The starting design is a 117-residue nanobody, modelled against a bacterial cytoplasmic protein, or possibly one domain of it. Nothing here comes from a binding experiment: every structure and outcome is computed.

Target sequence: MKPVPKYLLVAFQGEQMCFVHVLLNALDMHSRGLEVRIIMEGMATQLVTILGYDSHAFAALYNEVKAKGLVEGVCRACATRTGAVESTEAQGLAFLSDISGHPSLARYLQNGWTVLTF

Starting nanobody: DVQLVESGGGVVQPGGSLRLSCVASGYTSSLIYMGWYRQAPGKEREKVAHILLYRFIYYADSAKGRFTISRDESKNTVYLQMNSLRPEDTAAYYCRAVDIFTAETYWGQGTLVTVSS

In silico complex, binder last:
Amino acid sequence: MKPVPKYLLVAFQGEQMCFVHVLLNALDMHSRGLEVRIIMEGMATQLVTILGYDSHAFAALYNEVKAKGLVEGVCRACATRTGAVESTEAQGLAFLSDISGHPSLARYLQNGWTVLTF
Amino acid sequence: DVQLVESGGGVVQPGGSLRLSCVASGYTSSLIYMGWYRQAPGKEREKVAHILLYRFIYYADSAKGRFTISRDESKNTVYLQMNSLRPEDTAAYYCRAVDIFTAETYWGQGTLVTVSS
């Protein structure tokens, strides 16, 4: 039995079009039996708040990703700066703060994850 | 641009069935979401069902087990099969689509469903 490939998709950009591609790829990877997780960092943490509204054009896509448990976490330091802490908590999403309030990508690499940044 | 045209509404008795259709025309290849909403007199518009990426389906609790959404890409059409209809299903039913390229949301003009008790 061969190991299941593991992919970490890191969303940095606050542009909604960029983030949509992260969501599409996460769902595609998941549907193919790959292990995939998303980390939200930088300006992308604002999208937690913006896409939290069900009326938003991309909310259904985001909600599908969340329903499948694909959001690994949100950078605490970044969310604090962008004002996304309350939205992150309200959605039941985890904070990542391994290194001075930011997630450690090295921890994932050392655990066999392939890291893709967006 | 995308245009959505609903059809299939009407008057039925409780326990009856209706099949709603929504035909999309125009530039439809980037529509990643199609769904059905409804609005009863005096109430806010609510989601009934959606289909995302032709495969991820959602149903509101009021629709589960009675309604089935499906999408036919070759006909650019989304369907809502409504079975075991109840008087509380009486509403105007609206089709919604979302274009990934433009982030625009499109709505149809609606089709009326009346379930007489």
């Amino acid at each position: 039995m061969k190991p299941v490939p593991k992919y970490l998709l890191v969303a940095f950009q606050g542009e909604q079009m960029c983030f949509v591609h992260v969501l599409l790829n996460a769902l595609d990877m998941h549907s193919r039996g790959l292990e995939v997780r998303i980390i939200m960092e930088g300006m992308a943490t604002q999208l937690v708040t913006i896409l939290g509204y069900d009326s938003h054009a991309f909310a259904a896509l985001y909600n599908e990703v969340k329903a499948k448990g694909l959001v690994e976490g949100v950078c605490r330091a970044c969310a604090t700066r962008t004002g996304a802490v309350e939205s992150t908590e309200a959605q039941g999403l985890a904070f990542l703060s391994d290194i001075s309030g930011h997630p450690s990508l090295a921890r994932y690499l050392q655990n066999g994850w392939t890291v893709l940044t967006f | 641009d995308v245009q959505l045209v609903e059809s299939g509404g009407g008057v039925v008795q409780p326990g009856g069935s209706l099949r709603l259709s929504c035909v999309a025309s125009g530039y439809t290849s980037s529509l990643i979401y199609m769904g059905w909403y409804r609005q009863a007199p005096g109430k806010e518009r609510e989601k009934v069902a959606h289909i995302l990426l032709y495969r991820f389906i959602y149903y509101a609790d009021s629709a589960k087990g009675r309604f089935t959404i499906s999408r036919d890409e070759s006909k650019n059409t989304v369907y809502l099969q409504m079975n075991s209809l109840r008087p509380e299903d009486t509403a105007a039913y609206y089709c919604r689509a979302v274009d990934i390229f433009t982030a625009e949301t499109y709505w149809g003009q609606g089709t009326l469903v009346t379930v007489s008790s």

Residues are numbered sequentially along each chain, not by an antibody scheme. The nanobody sits on a largely hydrophobic patch of helix and loop. Its CDR1 places Y33 against target A60. In CDR2, L52 rests on target L61 and E64, L53 meets target L24, R55 hydrogen-bonds to target S31, and F56 lies across target L27, E64 and K68. In CDR3, V98 covers target loop residues A57 and F58, I100 meets target V20 and L24, and A103 leans on target F58.

Each round mutates the nanobody and compares the result with the parent sequence, the best design up to that point.

What does F56->K in CDR2 do?

Prediction: The modelled interface deteriorates. The phenylalanine lies against target L27, E64 and K68, whereas the lysine variant has no reliable docked position. Lysine could in principle pair with E64, but it probably makes a poor cover for L27 and brings a positive charge near K68. The parent sequence stays.

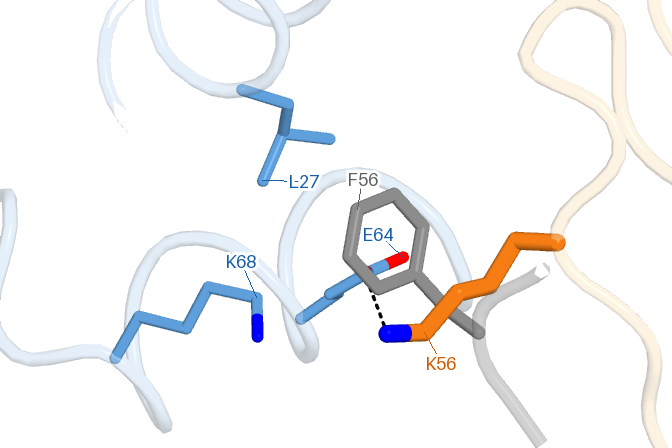
F56->K beside target L27, E64 and K68, with the old side chain gray, the new one orange and target residues blue. Throughout, dashed lines are the polar contacts of just the one model drawn; some don't hold up in repeat predictions, and the text doesn't count them.

How does F56->H fare together with A103->E in CDR3?

Prediction: The pair is disfavored by the calculation and is dropped. The nanobody cannot be placed with confidence, leaving no trustworthy replacement for the contacts of F56, or for that of A103 with target F58. A smaller, more polar ring and a new charge could each suit these surfaces poorly, but their effects cannot be separated.

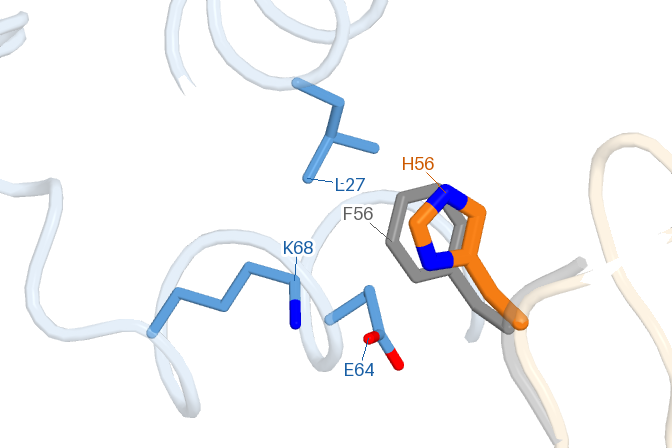
F56->H laid onto the earlier design's pose, near target L27, E64 and K68.

What follows from F56->Y?

Prediction: The modelled interface improves. Tyrosine keeps the contacts with target L27, E64 and K68, and nanobody L52 now also reaches target A60. The ring plausibly preserves the hydrophobic packing while its hydroxyl suits the charged neighbors, although no new hydrogen bond appears. Y56 enters the parent sequence.

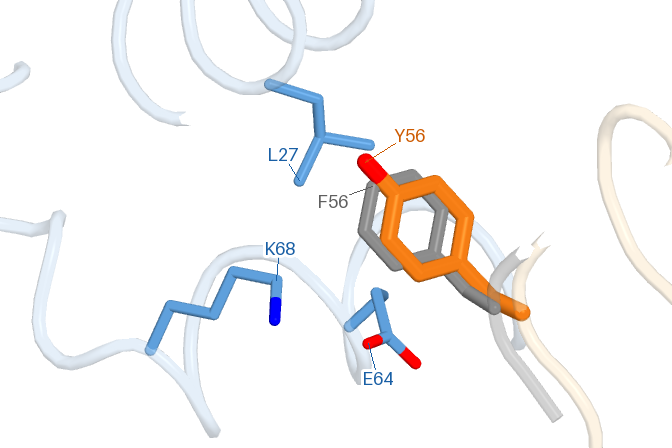
F56->Y with target L27, E64 and K68.

What happens with V98->R and I100->M, both in CDR3?

Prediction: Together they are predicted to be severely damaging. In the parent sequence, V98 rests on target A57 and F58, and I100 on target V20, L24 and F58. The variant has no dependable binding position. A long, charged arginine seems an awkward match for this nonpolar surface, but methionine may share the blame. Neither is kept.

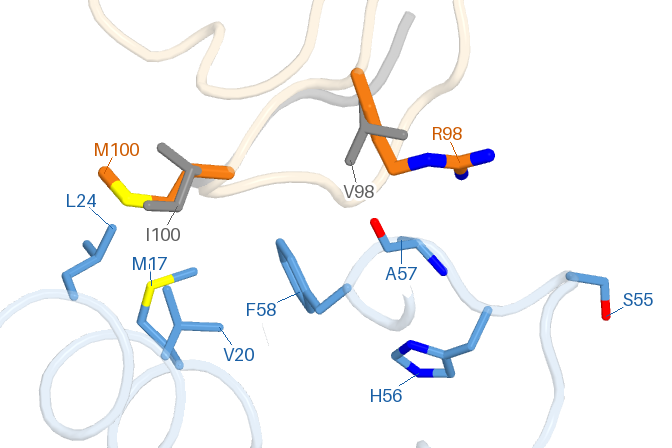
V98->R and I100->M among target residues including V20, L24, A57 and F58.

And I100->V by itself?

Prediction: It is inferior by the score. Valine, a carbon shorter than isoleucine, holds on to target V20 but loses L24 and F58. The position appears to need enough reach to span the hydrophobic patch, and I100 stays.

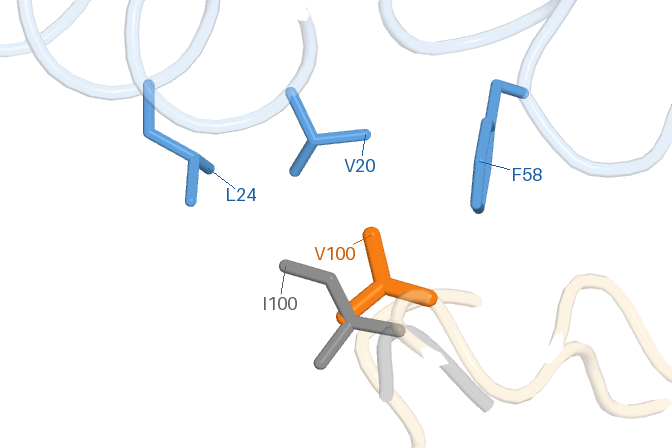
I100->V with target V20, L24 and F58.

What comes of D99->S with I100->L in CDR3?

Prediction: The modelled interface improves greatly. Leucine keeps target L24 and F58 and exchanges V20 for M17, while nanobody L52 loses its contact with target A60. Position 99 only grazes target F58, as aspartate or as serine. Leucine's different branching may fit the patch better, and removing a charge beside it may help, but this round cannot divide the credit. Both mutations join the parent sequence.

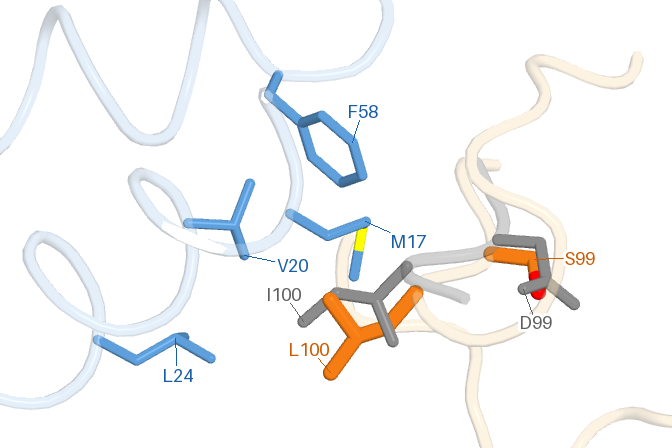
D99->S and I100->L near target M17, V20, L24 and F58.

What is the effect of L31->I in CDR1 with T105->A in CDR3?

Prediction: The pair is predicted to be tolerated, with no clear gain. Nanobody position 31 makes no lasting contact with the target in either form. T105 skims target S55 and A57, and alanine skims only A57. Little seems to be at stake at either position, and the parent sequence stands.

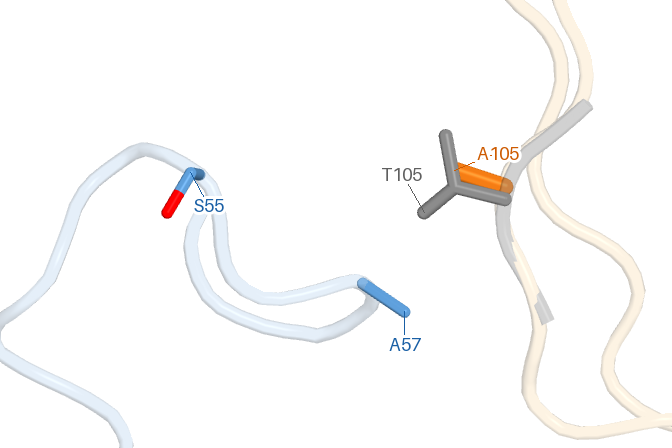
T105->A near target S55 and A57.

What about T105->A alone?

Prediction: The modelled interface is essentially unchanged. Again only the faint contact with target S55 disappears, so threonine's hydroxyl and methyl seem dispensable. The matching outcome also suggests that L31->I has little effect. T105 is retained.

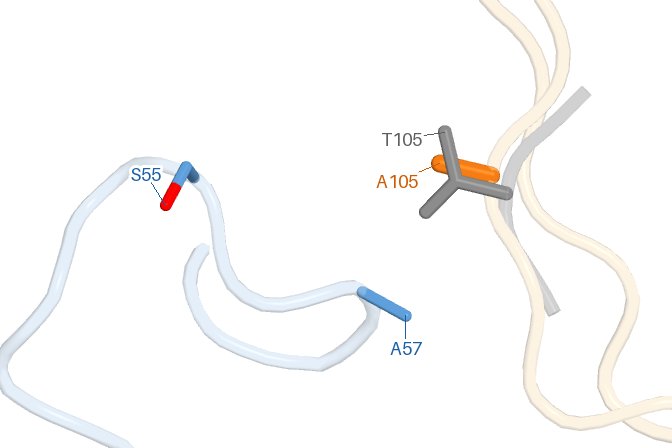
T105->A with target S55 and A57.

How does Y56->F in CDR2 compare with the present parent sequence?

Prediction: The calculation disfavors it. Phenylalanine still meets target L27, E64 and K68, but nanobody L100 loses target L24. The hydroxyl may help set how the whole nanobody sits, which would explain an effect on another loop. Tyrosine stays, now preferred in two sequence backgrounds.

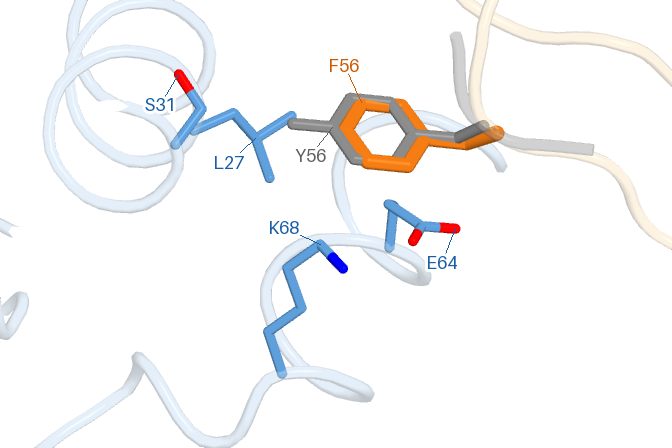
Y56->F with target L27, S31, E64 and K68.

What does L100->F in CDR3 bring?

Prediction: By the score, the variant is inferior. Phenylalanine keeps target M17 and L24 and picks up V20, but gives up F58. Valine at this position also loses F58 and also fares worse, suggesting that reaching this ring matters more than bulk. L100 remains.

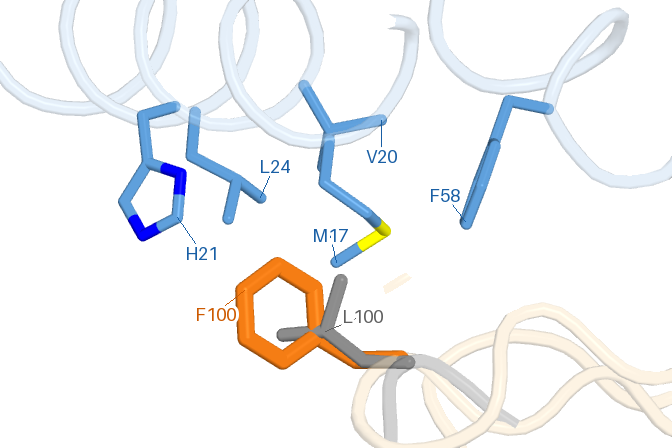
L100->F among target M17, V20, H21, L24 and F58.

How do S29->F in CDR1 and V98->A in CDR3 fare together?

Prediction: The combination is predicted to be damaging and is set aside. Nanobody position 29 stays clear of the target. Alanine at 98 keeps target A57 but loses F58, while nanobody L100 gains target V20 and T105 settles against target A57. Uncovering F58 could be costly, though this round cannot assign the loss to either mutation.

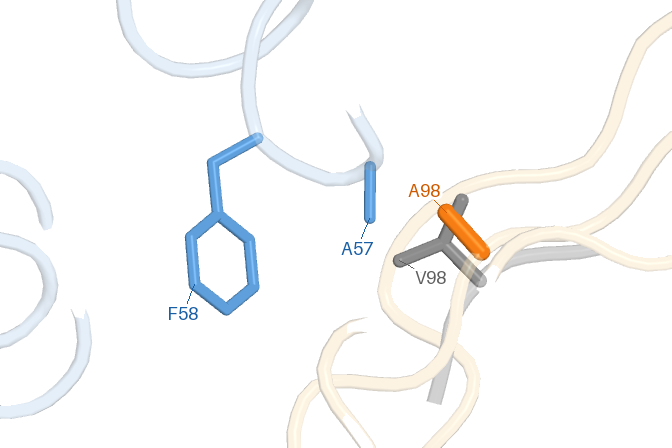
V98->A with target A57 and F58.

What happens with A103->Q in CDR3?

Prediction: The calculation rates it about level with the parent sequence. Glutamine preserves alanine's contact with target F58, adds packing against M17 and forms a hydrogen bond to Q16. The cost of ordering a flexible side chain and stripping away its water may offset these additions. A103 is kept.

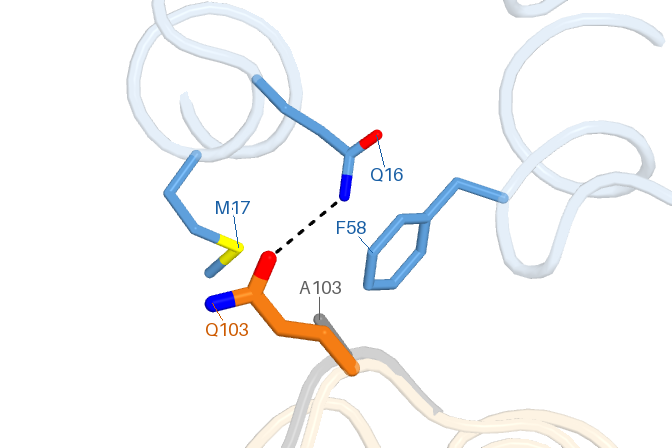
A103->Q with target Q16, M17 and F58.

What does L52->I in CDR2 do?

Prediction: The modelled interface deteriorates sharply. Leucine sits against target L61 and E64, but with isoleucine no convincing arrangement of the complex emerges. The two side chains are the same size, so shape is the likely cause: branching next to the backbone may crowd this spot or disturb CDR2. L52 stays.

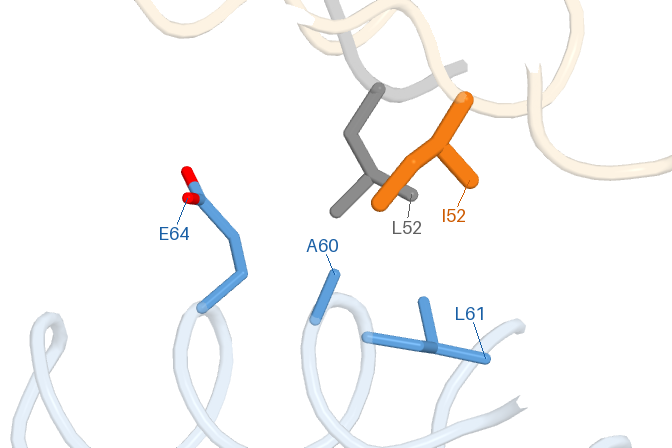
L52->I beside target A60, L61 and E64.

And T105->S in CDR3?

Prediction: It is predicted to be tolerated, without advantage. Like alanine, serine brushes target A57 and loses the slight contact with S55. This edge of the interface seems indifferent among these small residues, and the parent sequence is unchanged.

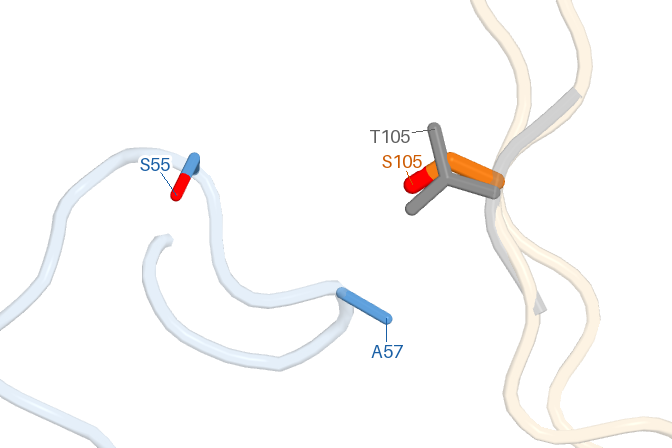
T105->S near target S55 and A57.

What is the effect of S29->F alone in CDR1?

Prediction: The mutation is disfavored and is not adopted. Neither serine nor phenylalanine touches the target consistently, so the contacts do not explain the result, though CDR1 may change shape. Because S29->F is harmful by itself, the earlier paired result cannot be pinned on V98->A.

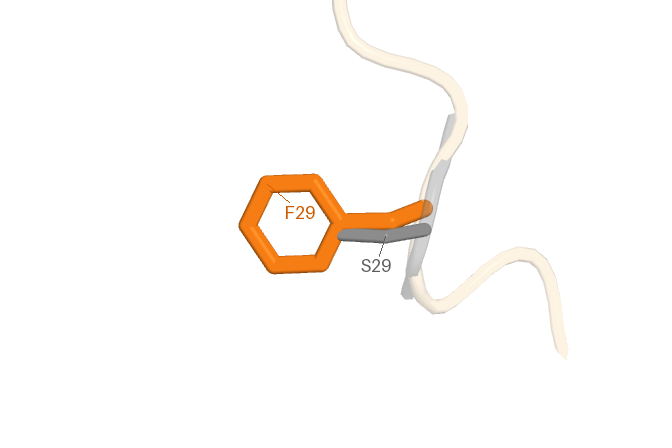
S29->F, with no target residue close enough to be drawn.

What follows from L52->I with Y56->T, both in CDR2?

Prediction: This variant is far inferior by the score. It cannot be docked reliably, so the parent sequence's packing on target L61, E64, L27 and K68 has no clear counterpart. Threonine offers a hydroxyl without the ring, but L52->I alone already causes a large drop, leaving threonine's own effect unknown. Both are discarded.

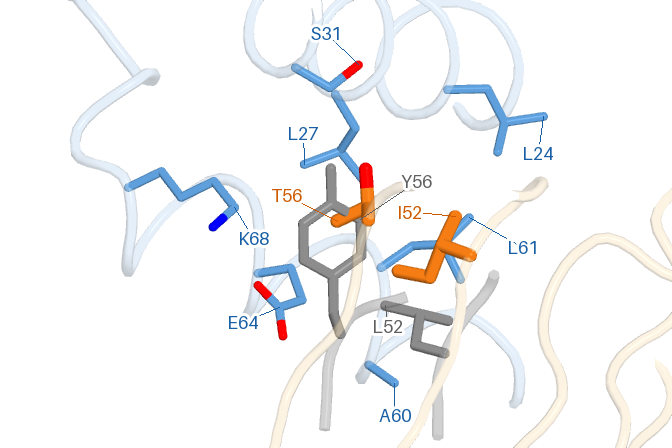
L52->I and Y56->T among target residues including L27, L61, E64 and K68.

How does Y56->F in CDR2 fare with S99->D in CDR3?

Prediction: The calculation strongly disfavors the pair, and the parent sequence stands. F56 still meets target L27, E64 and K68, and D99 grazes target F58 as serine does, but nanobody L100 loses target M17 and F58. The drop is larger than with Y56->F alone, which suggests that serine at 99 matters, perhaps by letting CDR3 present its leucine well.

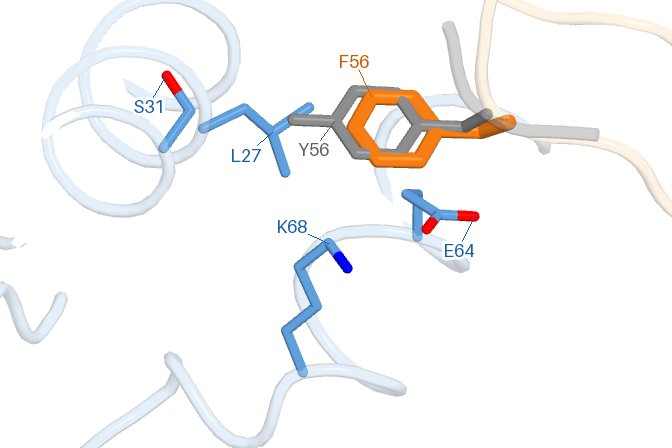
Y56->F with target L27, S31, E64 and K68.

The best design overall carries F56->Y, D99->S and I100->L. It is far superior to the start by the score, although its predicted interface is only moderately confident.

Final nanobody: DVQLVESGGGVVQPGGSLRLSCVASGYTSSLIYMGWYRQAPGKEREKVAHILLYRYIYYADSAKGRFTISRDESKNTVYLQMNSLRPEDTAAYYCRAVSLFTAETYWGQGTLVTVSS

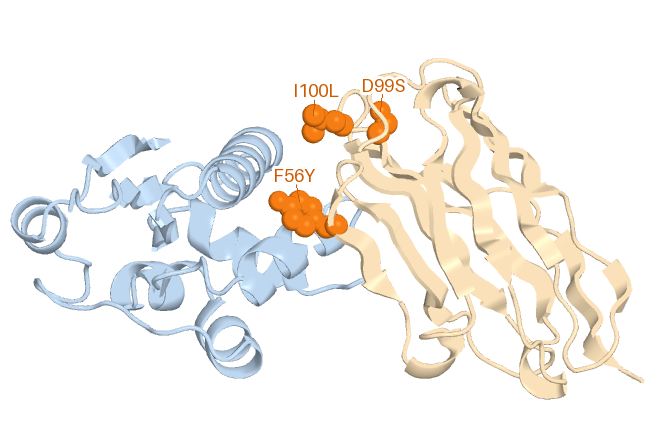
The whole final complex, with the target pale blue, the nanobody pale orange and the side chains that differ from the start as orange spheres.

What does this target want from a binder?

The predictions favor well-shaped hydrophobic side chains over its nonpolar patch. In CDR2, that means leucine at 52 against target L61 and E64, and tyrosine at 56 across target L27, E64 and K68. In CDR3, they favor leucine at 100 spanning target M17, L24 and F58, with serine rather than aspartate beside it at 99.

Nanobody I32, V98 and A103 also surround target F58, while Y33 rests on target A60, L53 on target L24, and R55 packs against and hydrogen-bonds to target S31. Of these, only position 103 is mutated in isolation, and it accepts glutamine without gain. Position 105 tolerates alanine or serine, and nanobody position 31 appears to accept isoleucine.

The calculations argue against isoleucine at 52, lysine or phenylalanine at 56, valine or phenylalanine at 100, and phenylalanine at 29. Arginine at 98 and glutamate at 103 are suspect, though each appears only in a pair. Overall, the predictions favor precise shape and continued coverage of target F58 over extra bulk or extra contacts.